# A minibinder against phytanoyl-CoA dioxygenase

The starting design was a 77-residue minibinder set against a strand and neighboring helices of phytanoyl-CoA dioxygenase.

Target: MRDRYIIVDDFYNNPDELVQEALKGLNEADSPTGNYAGVMTTKYFLGEPLRELFQKLTMEPSLNSSTNANGRLRFTRANDTFKFHIHYDVDIKTKWAGVVYLSKHHPKTDGTCFWRHLRTGLEVAPNTVEGFNKYGWKDFHDLKAFLETEGLDESLWEKTFTVPYKYNRLVLFRPWMLHSPGPSFGNTLENSRIVQTLFFGN

Starting binder: MLDFPILNEKMYVYIIRDDYVYVYLIKFTFNPDNATAKLRPKPPKDEVDVDFTDKNVKKVKFSPDPDIKKIRFDDDE

Backbone model:
């Protein structure tokens, strides 16, 4: 049997120092994305201890960084984010995705949600021809089109797993699971929903 | 460049497998030649915050699964 999720509390020694360092270099004009809410750092916040720990936790001794987005922080204020977008992480090299919650002061809210589509039962993105055919799809292009509409209306889905937002908590999950961030909050970068995103594979 | 991020020495780990949540306390130690994640005595229940919800999970276990202990974590001294 495989682990479905891995959660770690008290993850960083001093996560506020990480956030303060990220804020020093943060420039909204330099954020890599143009159409999405929030601000993402250009700097990565990774190290050998993190890689070594993840290799042990996942039992994957060759696990390594899978994308250049690995280790960046994202800041999203309440007005920055559309309320909801159900998706999966499409990078085929990634075997484990992760989120670290870094807002020291946050409302009681969801951190990350996982979903099952009510009409079709879709819970995990297929990656084989047989898997796509089960849903009447030819390939991932049909899945992408499906999510561009169905993934915008969460009333079409039910939650299967919910991880509350908690300061200094890591959630590791499979990138092919259908998921969404919890609600954004705050009105400054400092008091916003702050996360670090992690992507590892082999 | 700063040596960021710095991991906590003591971490609470939750492994969601089948219909169980397995709860561990680990001590992580890193140096350039060696990294260890040692399983510590199970934490008191009042230190554990299983606040996440899963439709399939029915039970919380504080004893390590033998396969998890054998493969994933270094033995306690």
């Amino acid at each position: 049997m495989r682990d479905r999720y891995i959660i770690v509390d008290d993850f960083y020694n001093n996560p506020d120092e990480l956030v303060q360092e990220a804020l020093k270099g943060l420039n909204e004009a330099d954020s890599p994305t143009g159409n999405y809410a929030g601000v993402m750092t250009t700097k990565y916040f990774l190290g050998e201890p993190l890689r070594e720990l993840f290799q042990k936790l996942t039992m994957e001794p060759s696990l390594n960084s899978s994308t250049n987005a690995n280790g960046r922080l994202r800041f999203t204020r309440a007005n920055d984010t559309f309320k909801f977008h159900i998706h999966y992480d499409v990078d085929i090299k990634t075997k484990w995705a992760g989120v670290v919650y870094l807002s020291k002061h946050h409302p009681k809210t969801d951190g990350t949600c996982f979903w099952r589509h009510l009409r079709t039962g879709l819970e995990v993105a297929p990656n084989t021809v047989e898997g796509f055919n089960k849903y009447g799809w030819k390939d991932f292009h049909d899945l992408k089109a499906f999510l561009e509409t169905e993934g915008l209306d969460e009333s079409l889905w039910e939650k299967t797993f919910t991880v509350p937002y908690k300061y200094n908590r890591l959630v590791l999950f499979r990138p092919w699971m259908l998921h969404s961030p919890g609600p954004s909050f705050g009105n400054t970068l400092e008091n916003s929903r702050i996360v670090q995103t992690l992507f590892f594979g082999n | 460049m700063l040596d960021f991020p710095i991991l906590n020495e003591k971490m609470y780990v939750y492994i969601i497998r089948d219909d169980y949540v397995y709860v561990y306390l680990i001590k992580f130690t890193f140096n350039p030649d060696n990294a260890t994640a040692k399983l510590r005595p199970k934490p008191p229940k009042d230190e554990v915050d299983v606040d996440f919800t899963d439709k399939n999970v029915k039970k919380v276990k504080f004893s390590p699964d033998p396969d998890i202990k054998k493969i994933r974590f270094d033995d306690d001294e």

The binder's first strand paired with the target's strand around Ile7. Its N-terminal loop lay over target Phe11 and Tyr12, its other strands faced the helix spanning Glu48 to Leu57, and a later loop ran alongside Thr160 to Pro164.

All structures and all effects on binding were computed, not measured. Each mutant carried two swaps and was compared with the parent sequence, the best design up to that point.

## Phe28Leu and Thr53Phe

Binder Phe28, on the second strand, touched target Pro49 and Leu53, while loop residue Thr53 shared a backbone hydrogen bond with target Thr162. With these swaps introduced, predicted affinity fell sharply. Neither new residue kept a steady contact. Leucine may have been too short to reach the helix, and phenylalanine may have displaced the loop.

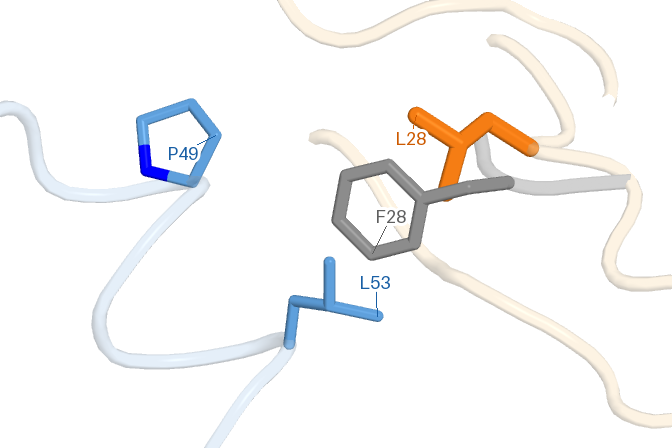
Phe28Leu beside target Pro49 and Leu53, with the old side chain gray, the new one orange and target residues blue. Each close-up shows one of several predicted models, with close polar atoms joined by dashes; some don't hold up in repeat predictions, and the text doesn't count them.

## Pro5Tyr and Leu7Val

In the binder's N-terminal loop, Pro5 touched target Tyr12, Leu18, Phe45 and Leu46, and Leu7 nestled among Phe11, Tyr12, Pro49, Leu50 and Leu53. After the swaps, the binder was predicted to hold on far more loosely. Tyrosine lost target Tyr12 and Leu46, and valine lost Pro49 and Leu50, suggesting a poorer fit to this hydrophobic patch.

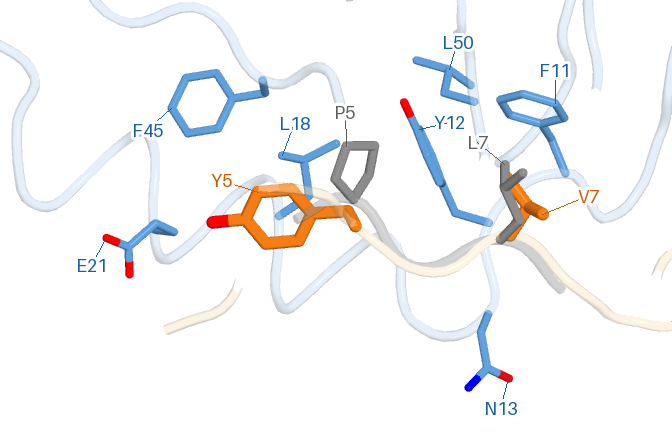
Pro5Tyr and Leu7Val with target Phe11, Tyr12, Leu18, Phe45 and Leu50.

## Ile6Leu and Leu7Lys

Binder Ile6 touched target Asn13 and bonded to its backbone, next to Leu7 in the hydrophobic patch. Taken together, these swaps appeared to disfavor binding in the model. Lysine made no steady contact, and Leu6 moved onto target Phe11, Tyr12 and Leu53. The loop probably shifted to keep the charge out of the patch, giving up the Asn13 bond.

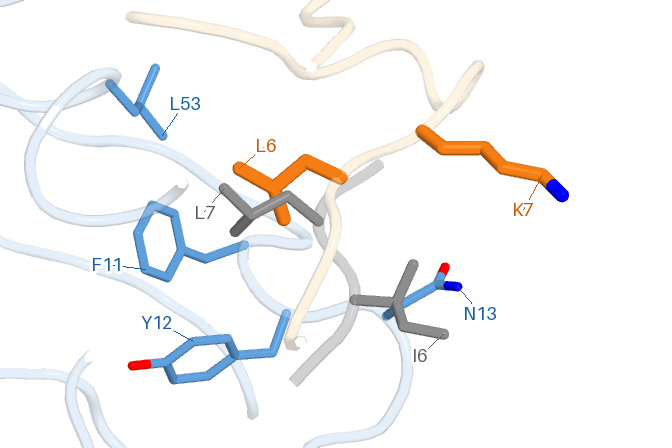
Ile6Leu and Leu7Lys near target Phe11, Tyr12, Asn13 and Leu53, with the old binder overlaid on the new pose.

## Tyr14Gln and Phe73Trp

Tyr14, on the binder's first strand, bonded to the backbone of target Ile7 and rested against Ile7 and Asp9. Loop residue Phe73 touched target Leu57. Checked in silico, the mutant looked like a large downgrade. Glutamine kept only the backbone bond, and tryptophan lost hold of Leu57. Strand pairing apparently could not make up for the missing aromatic contacts.

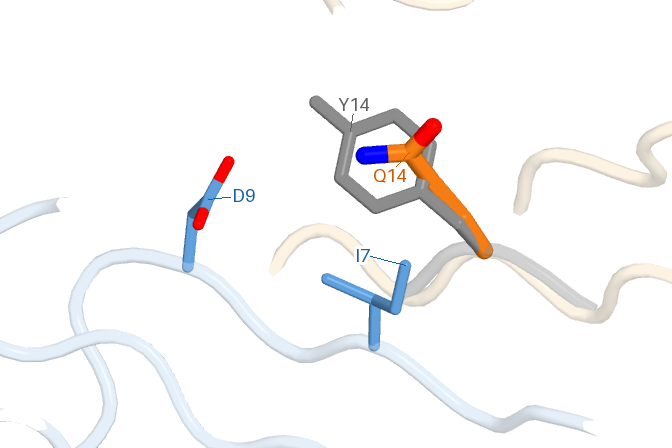
Tyr14Gln beside target Ile7 and Asp9.

## Leu7Ile and Asp54Met

Binder Leu7 filled the hydrophobic patch, while loop residue Asp54 formed a salt bridge with target Arg4 and touched Phe161. With these swaps introduced, predicted affinity held steady, and the parent sequence was retained. Isoleucine lost target Phe11 but still reached Pro49 and Leu50, which valine had missed. Methionine kept the Phe161 contact without the bridge, suggesting that the bridge was dispensable.

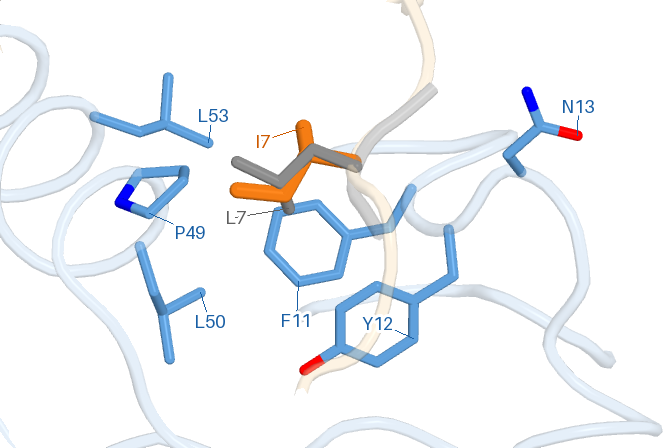
Leu7Ile among target Phe11, Tyr12, Pro49, Leu50 and Leu53.

## Tyr14Leu and Ile15Lys

On the binder's pairing strand, Tyr14 covered target Ile7 and Asp9, and Ile15 touched Asp3 and Ile6. After the swaps, the modelled grip was much weaker. No reliable pose emerged, so contacts could not explain the result. Losing the ring and putting a charge beside target Ile6 were both plausible causes.

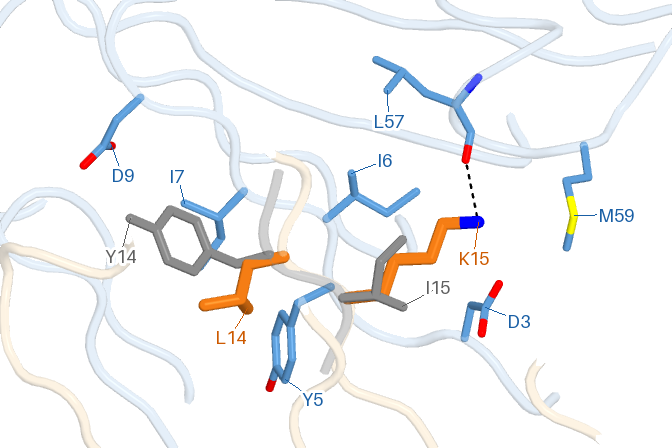
Tyr14Leu and Ile15Lys near target Asp3, Ile6, Ile7 and Asp9.

## Tyr12Phe and Phe28Ile

Binder Tyr12, on the first strand, bonded to the backbone of target Asp9 and touched Asp10. Phe28 leaned on target Pro49 and Leu53. As a pair, the swaps were predicted to disfavor binding. Phenylalanine kept the backbone bond but lost Asp10, perhaps for want of the hydroxyl. Isoleucine at 28 fell out of contact, as leucine had, again suggesting insufficient reach.

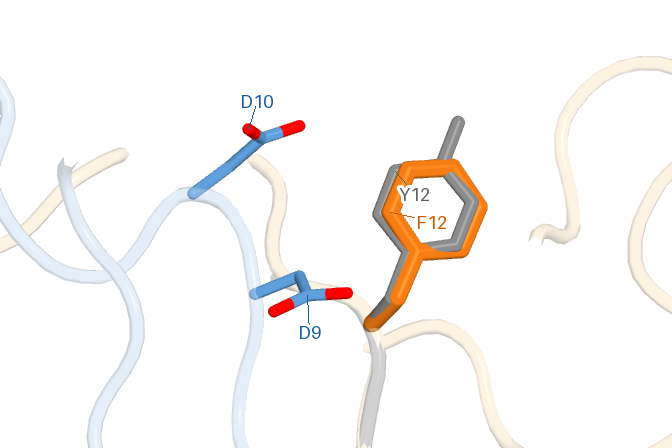
Tyr12Phe beside target Asp9 and Asp10.

## Phe30Tyr and Ala37Met

Binder Phe30, on the second strand, touched target Glu48, Pro49 and Glu52, while Ala37 on the third only grazed Lys56. Computationally, this mutant looked like an upgrade, and it became the parent sequence. Tyrosine kept the same partners, and methionine reached target Lys56 and Leu57. The longer nonpolar chain probably filled space along the helix, while a hydroxyl may have suited the exposed glutamates. Neither swap was tested alone.

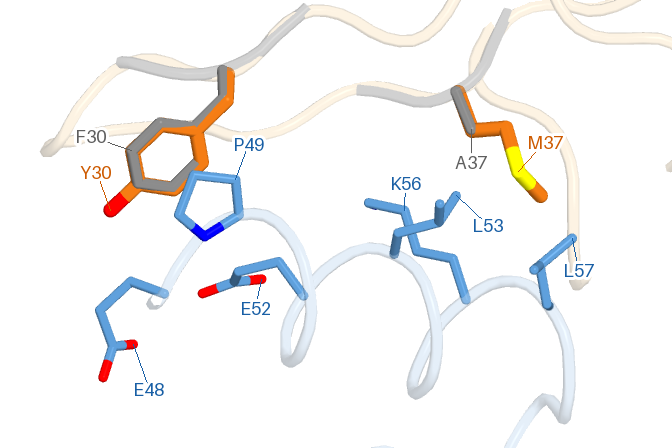
Phe30Tyr and Ala37Met along target Glu48, Pro49, Glu52, Lys56 and Leu57.

## Asp3Leu and Ala35Tyr

Binder Asp3, near the N-terminus, just brushed target Pro49. Third-strand Ala35 touched target Glu52 and hydrogen-bonded to Lys56 through its backbone. With these swaps introduced, computed affinity dropped steeply. Leucine met target Glu21, while tyrosine traded alanine's contacts for Glu48. Binder Met37 also spread onto Pro49, Glu52 and Leu53, suggesting that the bulky ring had shifted the strand.

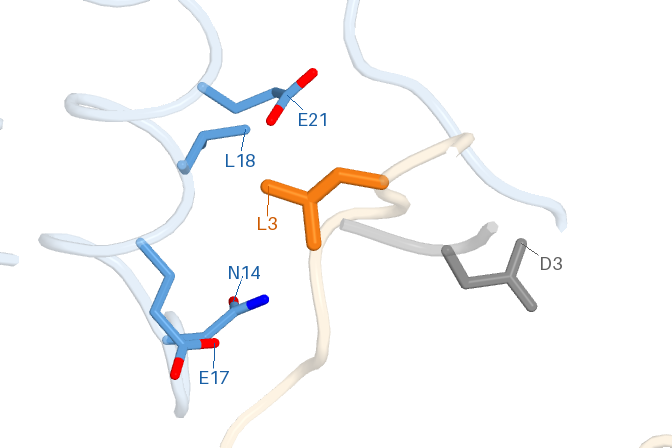
Asp3Leu near target Glu17, Leu18 and Glu21, with the old binder overlaid on the new pose.

## Phe52Ile and Lys55Arg

In the binder's later loop, Phe52 touched target Ile7, Phe161 and Val163, while Lys55 formed a salt bridge with Glu158 and a backbone bond with Thr160. After the swaps, the binder was expected to hold on more loosely. Isoleucine kept target Ile7 but exchanged Phe161 and Val163 for Arg169, and arginine moved to Asp110 and Pro164. The loop seemed to have slipped from its hydrophobic seat.

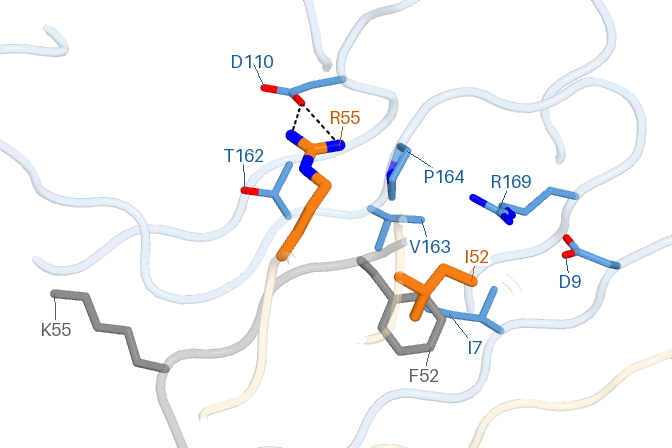
Phe52Ile and Lys55Arg with target Ile7, Asp110, Val163, Pro164 and Arg169.

## Met37Ser and Thr53Ile

Binder Met37 lay against target Lys56 and Leu57, and Thr53 bonded to the backbone of Thr162. Together, these swaps appeared to strongly disfavor binding in the model. Serine, like the original alanine, scarcely reached Lys56. Isoleucine lost the backbone bond, as phenylalanine had, so a nonpolar residue at 53 may have unsettled the loop.

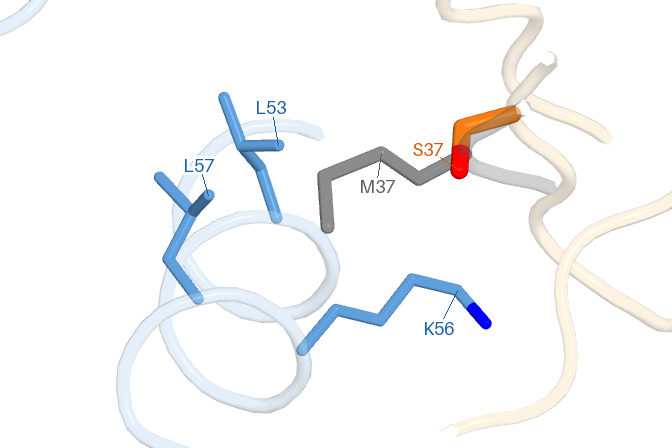
Met37Ser beside target Leu53, Lys56 and Leu57.

## Asp54Gly and Arg72Leu

Binder Asp54 bridged to target Arg4 and touched Phe161. Arg72, in the C-terminal loop, bridged to target Asp3, bonded to the backbone of Leu57 and touched Met59. In silico, the mutant looked like a downgrade. Glycine kept only faint contact, and leucine moved to target Arg4, Ile6 and Thr58. Since methionine had been tolerated at 54, the likelier causes were glycine's flexibility or the loss of arginine's polar contacts.

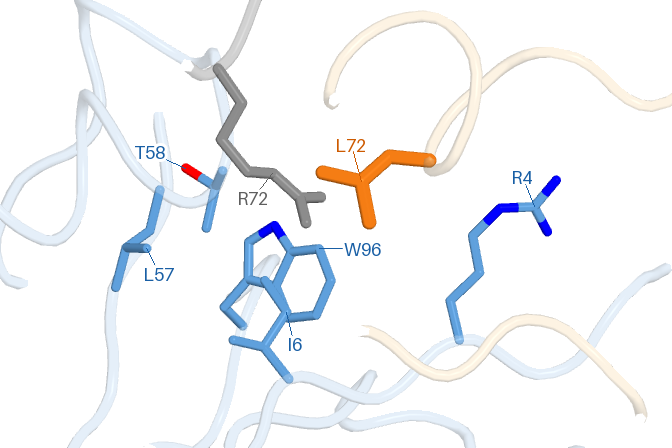
Arg72Leu near target Arg4, Ile6, Leu57 and Thr58, with the old binder overlaid on the new pose.

## Met11Phe and Arg72Tyr

Met11, on the binder's first strand, fitted against target Val8, Phe11 and Leu53, while Arg72 engaged Asp3, Leu57 and Met59. With these swaps introduced, predicted affinity fell a long way. Phenylalanine lost target Phe11, perhaps being too rigid for the space. Tyrosine found no steady partner and, like leucine, reproduced none of arginine's contacts.

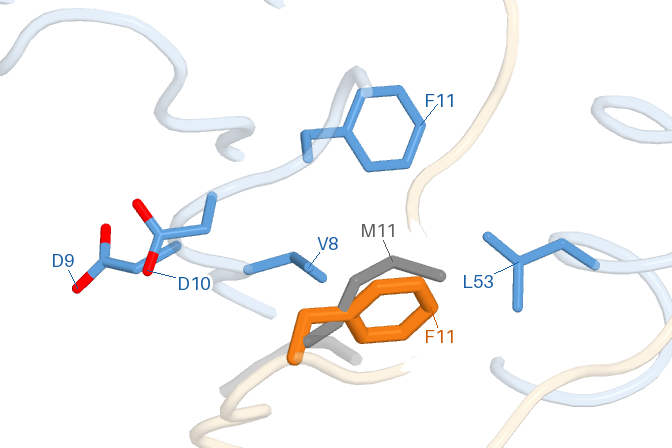
Met11Phe among target Val8, Phe11 and Leu53.

## Val13His and Val57Gln

Binder Val13, on the pairing strand, touched target Val8 and Leu57, whereas loop residue Val57 hardly reached target Arg4. After the swaps, the predicted hold was far looser. The mutant had no dependable pose from which to read contacts. A larger, polar histidine might have fitted badly between aliphatic side chains, though glutamine could also have contributed.

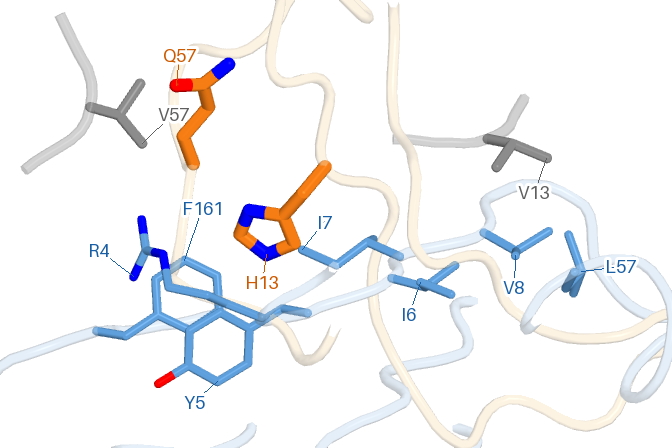
Val13His and Val57Gln near target Arg4, Val8 and Leu57, with the mutant overlaid on the earlier design's pose.

## Arg17Glu and Asp54Asn

Binder Arg17, at the end of the first strand, touched target Arg2 and bridged to Asp3, while Asp54 bridged to Arg4. Taken together, the swaps were predicted to favor binding, and this mutant became the parent sequence. Glutamate took over the salt bridge to target Arg4, and asparagine only skimmed Thr160 and Phe161. An acid plausibly suited this arginine-rich stretch better, although the swaps were not separated.

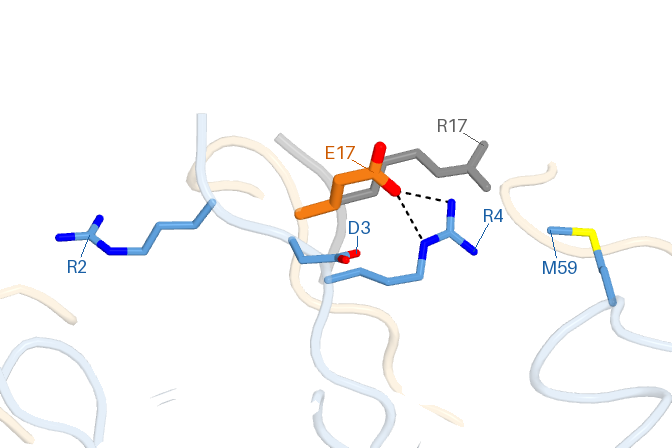
Arg17Glu beside target Arg2, Asp3 and Arg4.

## Glu9Asn and Tyr12Thr

Binder Glu9, in the N-terminal loop, had no steady partner, while Tyr12 bonded to the backbone of target Asp9 and touched Asp10. Checked by computation, the mutant looked like a major downgrade. Asparagine also made no steady contact. Threonine, like phenylalanine, kept the backbone bond but lost Asp10, hinting that tyrosine's full length mattered. These small changes did not fully explain so large a drop.

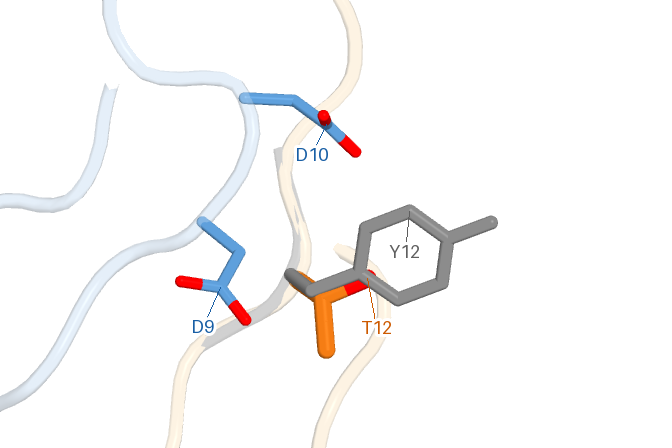
Tyr12Thr beside target Asp9 and Asp10.

## What the target wanted

The best design carried Arg17Glu, Phe30Tyr, Ala37Met and Asp54Asn. It was predicted to bind better than the start, with a confidently modelled interface.

Final binder: MLDFPILNEKMYVYIIEDDYVYVYLIKFTYNPDNATMKLRPKPPKDEVDVDFTNKNVKKVKFSPDPDIKKIRFDDDE

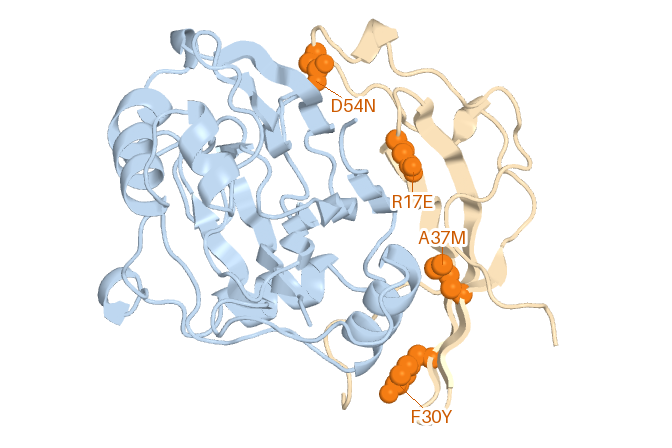
The final complex, with the target pale blue, the binder pale orange and side chains that differ from the start as orange spheres.

Because swaps came in pairs, preferences at single positions remained inferences. The predictions favored an intact pairing strand, with tyrosines at binder positions 12 and 14 and nonpolar, nonaromatic side chains at 11, 13 and 15. Glutamate at 17, facing target Arg4, suited its end, alongside a neutral asparagine at 54. In the N-terminal loop, they favored Pro5 and either leucine or isoleucine at 7.

Along the target's helix, the predictions favored aromatic rings at binder positions 28 and 30, a small residue at 35 and a long nonpolar one at 37. In the later loops, they favored keeping Phe52 against target Ile7, Phe161 and Val163, along with binder Thr53 and Arg72. They disfavored shortening the hydrophobic anchors, placing charged or polar groups against nonpolar patches, and adding bulk where the fit was already close.